# Mutating a nanobody against a VOC domain-containing protein

The target is a VOC domain-containing protein from Actinomycetota.

Target sequence, possibly a single domain of the protein: MKLQHVTVPIPHDGGDAARAFYGGLLGLEERDVLPALDPSRFIWFRVGGERELHLMLTDEPPPERPHFCLVTETLEEHAALRARLEGSGVATRDGTQLVGRLRFTCRDPFGNLIELAHLLD

Starting nanobody, numbered sequentially along the chain: QVQLQESGGGLVQAGGSLRLSCAASGRTSSIKFMGWFRQAPGKEREFVATVNSGGSITVYADFVKGRFTLSRDNAKNMVYLQMNSLKPEDTAVYYCGASRKYIKPYEEEYYDYWGQGTQVTVSS

All structures and binding outcomes described here are computed predictions, not measurements.

## N to V at position 52 and I to W at position 57

Both mutations lie in the binder's CDR2. N52 hydrogen-bonds to target D16 and rests against A20, while I57 covers target A20, F21 and L25.

The double mutant is predicted to bind far less avidly than the starting design, which remains the current lead. No reliable complex emerges. Valine cannot replace the amide's hydrogen bond and tryptophan may be too bulky, but their effects cannot be separated.

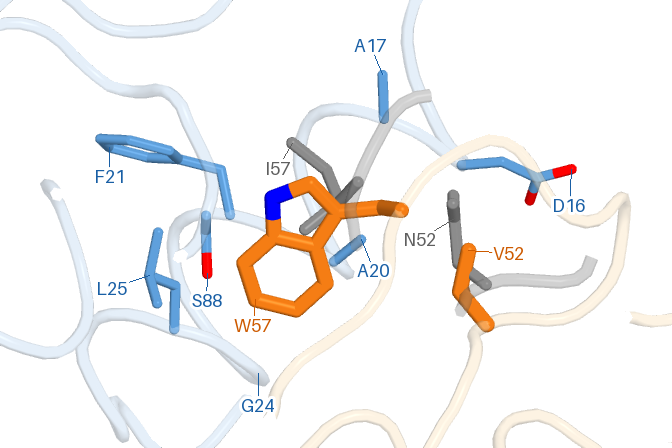
N to V at position 52 and I to W at position 57 near target D16, A20, F21 and L25, with old side chains gray, new ones orange and target residues blue. Throughout, dashed lines are the polar contacts of just the one model drawn; only those that persist from model to model count as bonds in the text.

## Y to F at position 102

In CDR3, binder Y102 hydrogen-bonds to target D16, lies across D16, R19 and A20, and shares a backbone hydrogen bond with G24.

The variant shows greatly reduced predicted binding, and its placement on the target is uncertain. Phenylalanine lacks only the hydroxyl, so that group probably matters through its bond to target D16.

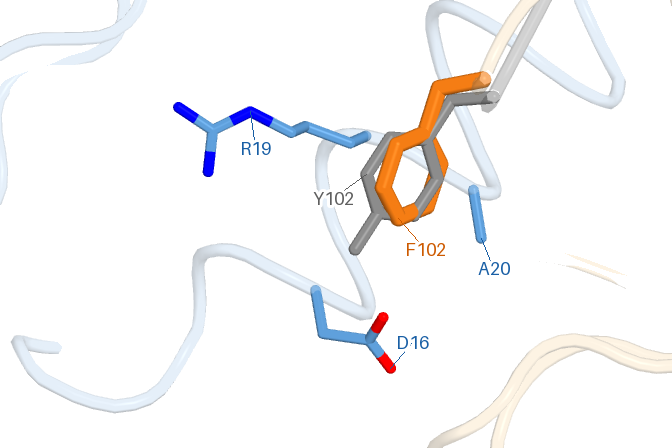
Y to F at position 102, overlaid on the earlier pose beside target D16, R19 and A20.

## Y to E at position 106

Binder Y106, also in CDR3, leans against target R84 and hydrogen-bonds to it.

In this variant, the binder's modelled hold is stronger, and E106 enters the current lead. The glutamate forms a salt bridge with target R84. Charge pairing apparently outweighs the loss of binder V59's contacts with target L25 and R84, and of binder Y102's backbone bond to G24.

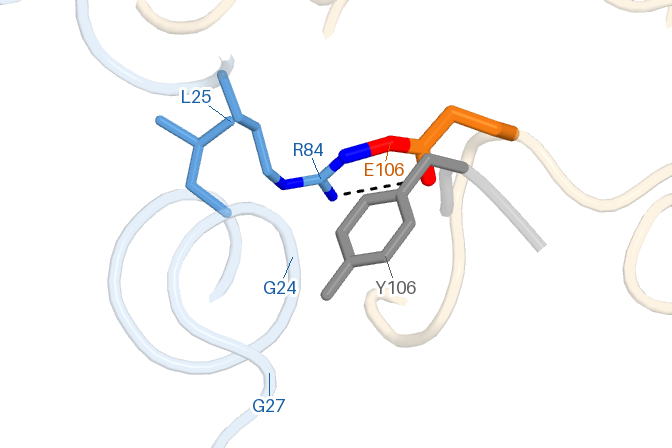
Y to E at position 106, with target G24, L25, G27 and R84.

## P to A at position 105

The ring of binder P105, in CDR3, sits against target G24.

The mutant is expected to bind far less avidly than the current lead. Alanine keeps the contact and adds a backbone hydrogen bond to G24. Elsewhere, binder I57 leaves target F21, binder F33 and V59 gain contacts, and the bond to target S88 passes from binder T58 to Y60. These exchanges do not explain so large a drop, though alanine may offer too little nonpolar bulk.

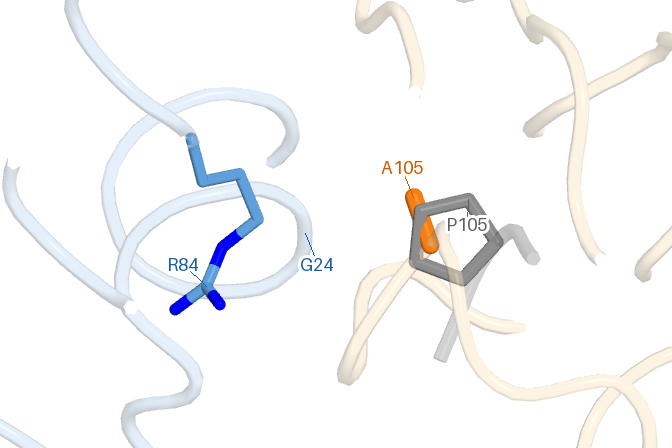
P to A at position 105, with target G24 and R84.

## T to S at position 58 and Y to H at position 102

Binder T58, in CDR2, makes a backbone hydrogen bond to target S88. Binder Y102 bonds to target D16 and spans R19 and A20.

The variant shows sharply reduced computed binding, with no dependable docking arrangement. The shorter histidine may fail to reach target D16, although the serine's share is not isolated.

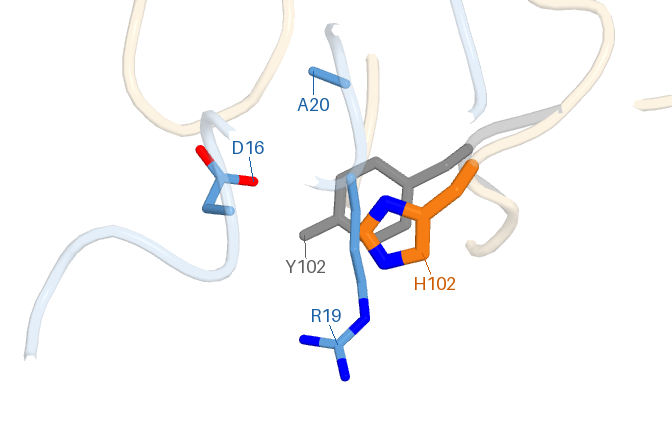
Y to H at position 102, overlaid on the earlier pose beside target D16, R19 and A20.

## N to D at position 52

Binder N52 touches target A20 and hydrogen-bonds to D16, which also bonds to the binder's S53 and G54.

The binder's predicted hold is weaker than the current lead's. D52 still meets target A20, but positions 52, 53 and 54 all lose their bonds to D16. Replacing a hydrogen-bond donor with a negative charge probably repels the target's carboxylate.

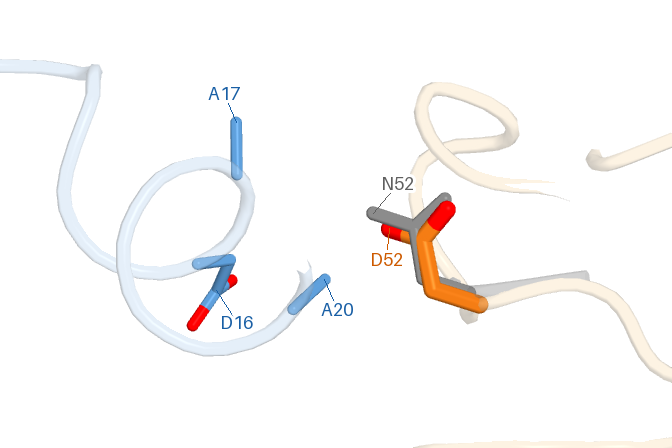
N to D at position 52, with target D16, A17 and A20.

## G to R at position 54

Binder G54, in CDR2, hydrogen-bonds to target D16 through its backbone.

The mutant is predicted to bind far less avidly than the current lead and cannot be placed reliably. Although arginine complements an aspartate in charge, the loop may need glycine's small size or backbone freedom.

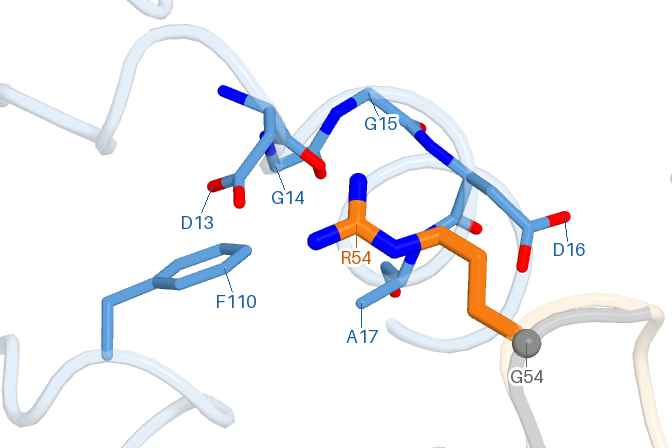
G to R at position 54, overlaid on the earlier pose near target D13, D16, A17 and F110.

## N to D at position 52 and I to Y at position 103

Binder N52 engages target D16 and A20, whereas I103, in CDR3, only grazes target G23.

The variant shows reduced predicted binding. Y103 reaches target L28 and E29, but CDR2 again loses its bonds to D16, and binder F33 shifts from target A20 to G24. Whatever the tyrosine contributes seems insufficient to offset the aspartate.

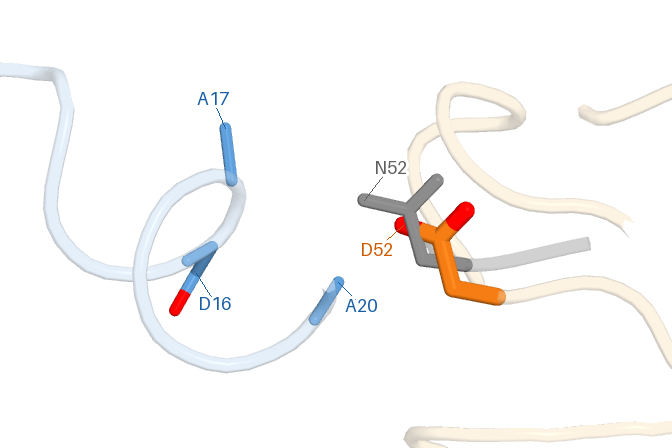
N to D at position 52 in the double mutant, with target D16, A17 and A20.

## I to Y at position 103 and P to A at position 105

Binder I103 brushes target G23, and binder P105 rests on neighboring G24.

Here the binder's modelled hold is much weaker than the current lead's, and the complex is poorly defined. Alanine is the likelier cause, since it produces a large drop alone.

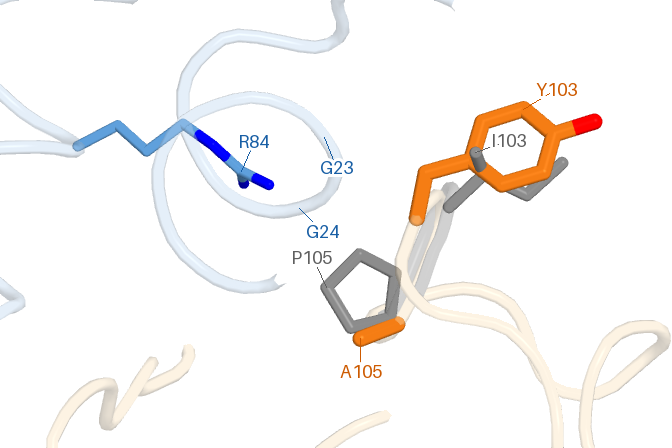
I to Y at position 103 and P to A at position 105, overlaid on the earlier pose near target G23, G24 and R84.

## N to D at position 52 and I to L at position 57

Binder N52 bonds to target D16, while I57 fits against the nonpolar patch of target A20, F21 and L25.

The mutant is expected to bind far less avidly than the current lead. The CDR2 bonds to target D16 disappear, and leucine retains A20 and L25 but misses F21. The drop exceeds that of D52 alone, suggesting that isoleucine's branching suits this patch better.

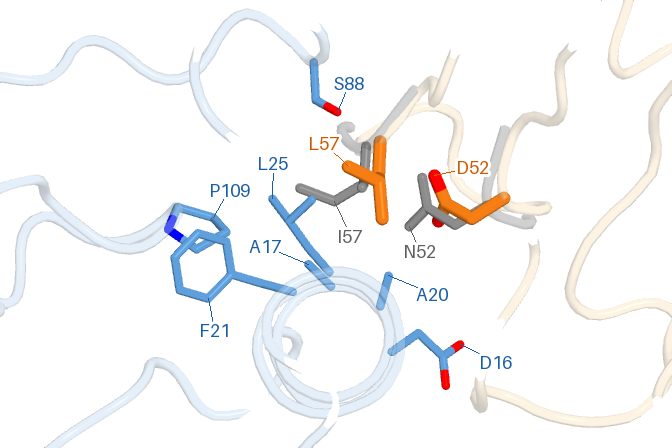
N to D at position 52 and I to L at position 57, with target D16, A20, F21 and L25.

## P to V at position 105 and E to W at position 106

Binder P105 contacts target G24, and E106 forms the salt bridge with target R84.

The variant shows improved predicted binding, and both mutations pass into the current lead. V105 sits against target G24 and shares a backbone hydrogen bond with it, while W106 lies against target L25 and R84. Binder F33 gains target G24, and binder V59 regains L25 and R84.

Broader nonpolar contact plausibly compensates for losing the salt bridge, the bonds from binder S53 and G54 to target D16, and that from T58 to target S88. Neither mutation can be credited alone.

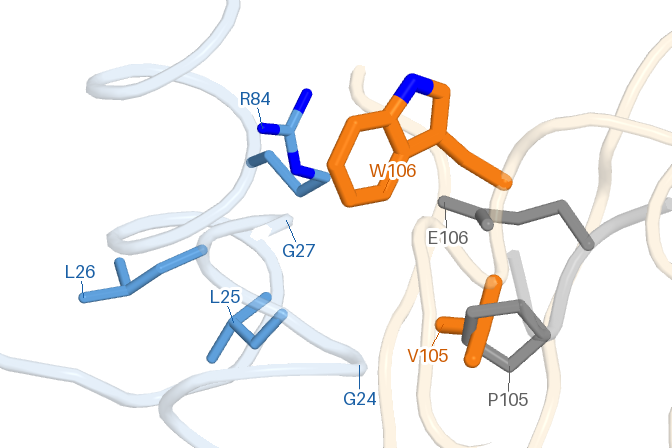
P to V at position 105 and E to W at position 106, with target G24, L25 and R84.

## T to S at position 58

In the current lead, binder T58 has only marginal contact with target S88.

The mutant is predicted to bind about as well as the current lead, which keeps T58. Serine skims target S88 just as lightly, so threonine's methyl group appears to contribute little.

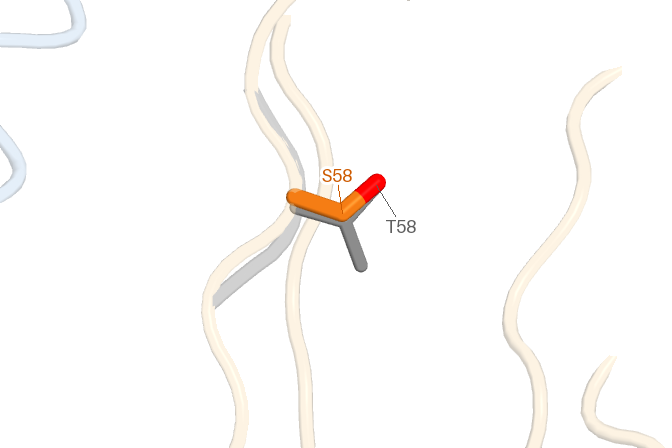
T to S at position 58, with no target residue near enough to be drawn.

## S to W at position 53 and S to D at position 56

Both CDR2 serines lie at the interface's edge, S53 grazing target D16 and S56 grazing target D16 and A17.

In this variant, the binder's computed hold is weaker. W53 finds no lasting contact, and D56 only brushes target A17. An unburied aromatic ring or another negative charge near target D16 could be responsible, but the contacts do not settle it.

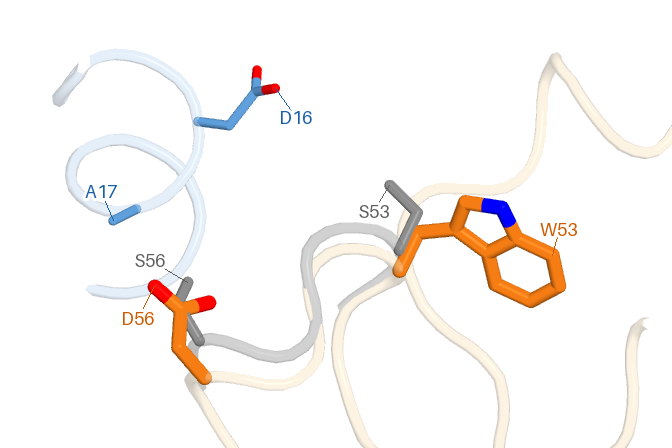
S to W at position 53 and S to D at position 56, with target D16 and A17.

## I to Y at position 103 and W to G at position 106

Binder I103 now rests against target G27, while W106 covers target L25 and R84.

The mutant is expected to bind far less avidly than the current lead, and no trustworthy bound structure results. Glycine removes the whole indole and may loosen CDR3, a plausible cause that this pairing does not isolate.

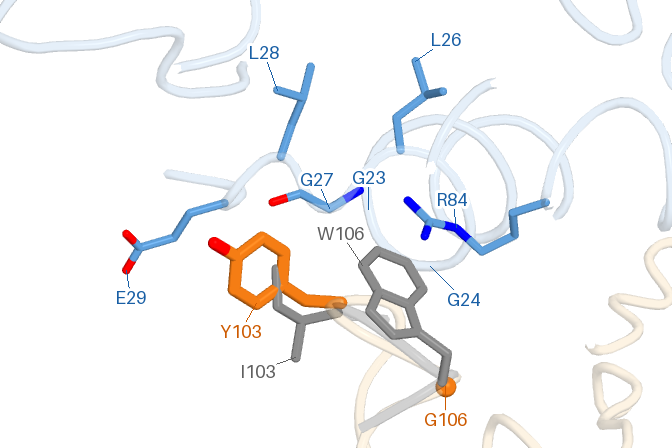
I to Y at position 103 and W to G at position 106, overlaid on the earlier pose near target G27, L28, E29 and R84.

## Y to L at position 102

Binder Y102 still hydrogen-bonds to target D16 and lies over R19 and A20.

The variant shows greatly reduced predicted binding, and its orientation is unresolved. Leucine, like phenylalanine and histidine, cannot put a hydroxyl at the far end of a ring, which appears to be what this position requires.

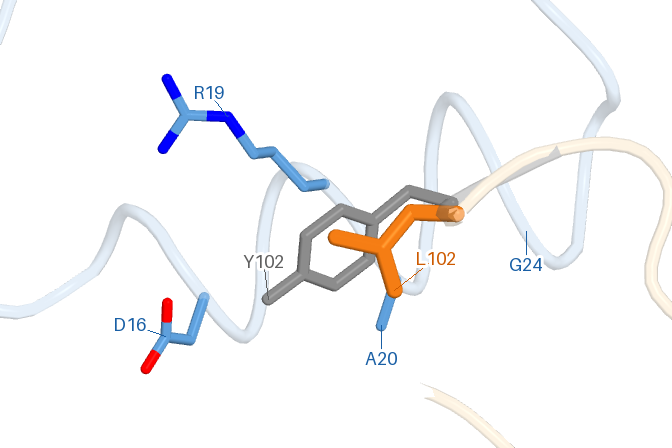
Y to L at position 102, with target D16, R19, A20 and G24.

## N to T at position 52

Binder N52 retains its hydrogen bond to target D16 and its contact with A20.

With threonine, the binder's modelled hold is weaker. T52 loses the bond and scarcely reaches target A20. Binder Y102 also loses its bond to D16, and framework Y60 parts from target G87 and S88. Asparagine's reach may therefore help seat the wider interface.

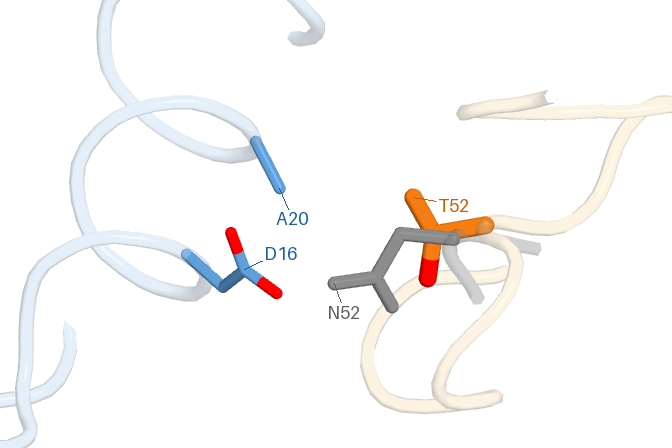
N to T at position 52, with target D16 and A20.

## W to P at position 106

The indole of binder W106 lies against target L25 and R84.

The mutant is predicted to bind far less avidly than the current lead, without a credible binding geometry. Proline probably lacks the reach that lets tyrosine, glutamate and tryptophan engage target R84, and it may also distort the loop.

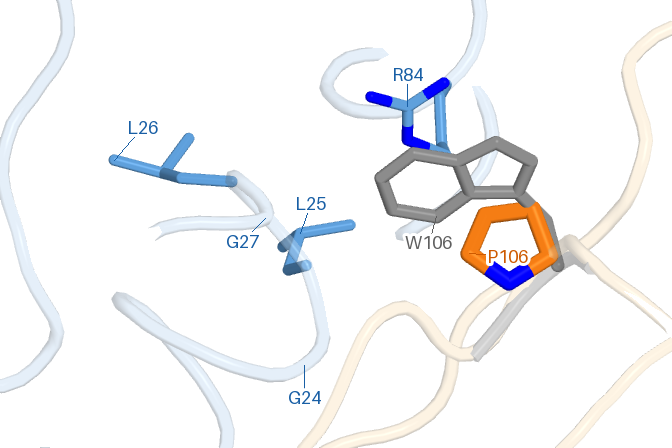
W to P at position 106, overlaid on the earlier pose near target L25, L26, G27 and R84.

## I to Y at position 103

Binder I103 contacts G27, in a target loop.

The variant shows improved predicted binding and becomes the current lead. Y103 keeps target G27 and extends along L28 and E29, while binder W106 also gains G27. The longer, flat side chain probably covers loop surface beyond isoleucine's reach. The earlier losses with Y103 thus likely reflect its companions, D52, A105 and G106, although the first two also arise from a different lead.

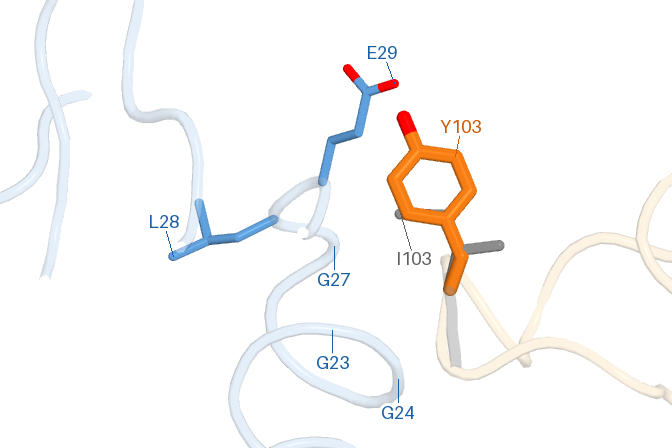
I to Y at position 103, with target G27, L28 and E29.

## The resulting design

The best design overall carries I to Y at position 103, P to V at position 105 and Y to W at position 106, the last by way of glutamate. It is predicted to bind far better than the starting nanobody, with a confidently modelled interface.

Final sequence: QVQLQESGGGLVQAGGSLRLSCAASGRTSSIKFMGWFRQAPGKEREFVATVNSGGSITVYADFVKGRFTLSRDNAKNMVYLQMNSLKPEDTAVYYCGASRKYYKVWEEEYYDYWGQGTQVTVSS

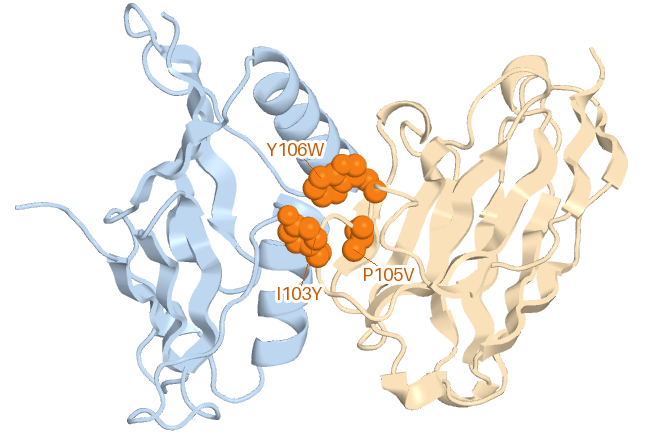
The final complex, with the target pale blue, the binder pale orange and side chains that differ from the start as orange spheres.

## What this target wants from a binder

Around target D16 and A20, the predictions favor precisely placed hydrogen-bond donors: asparagine at binder position 52 and tyrosine at 102. They also favor glycine at 54 and isoleucine at 57, whose shape reaches target F21. Binder F33, V59, Y60, D62 and K104 add contacts whose importance is untested, while position 58 accepts threonine or serine.

Along target G24 to E29 and at R84, the predictions favor broad coverage by CDR3: tyrosine at 103, and valine at 105 together with tryptophan at 106. Glutamate at 106 offers a salt bridge to target R84, but the nonpolar pair fares better in the models.

The predictions argue against an acidic or shorter side chain at binder position 52, arginine at 54, replacement of Y102, alanine at 105 and proline at 106. Leucine or tryptophan at 57, glycine at 106, and tryptophan at 53 with aspartate at 56 also look unfavorable, though that evidence comes only from paired mutations.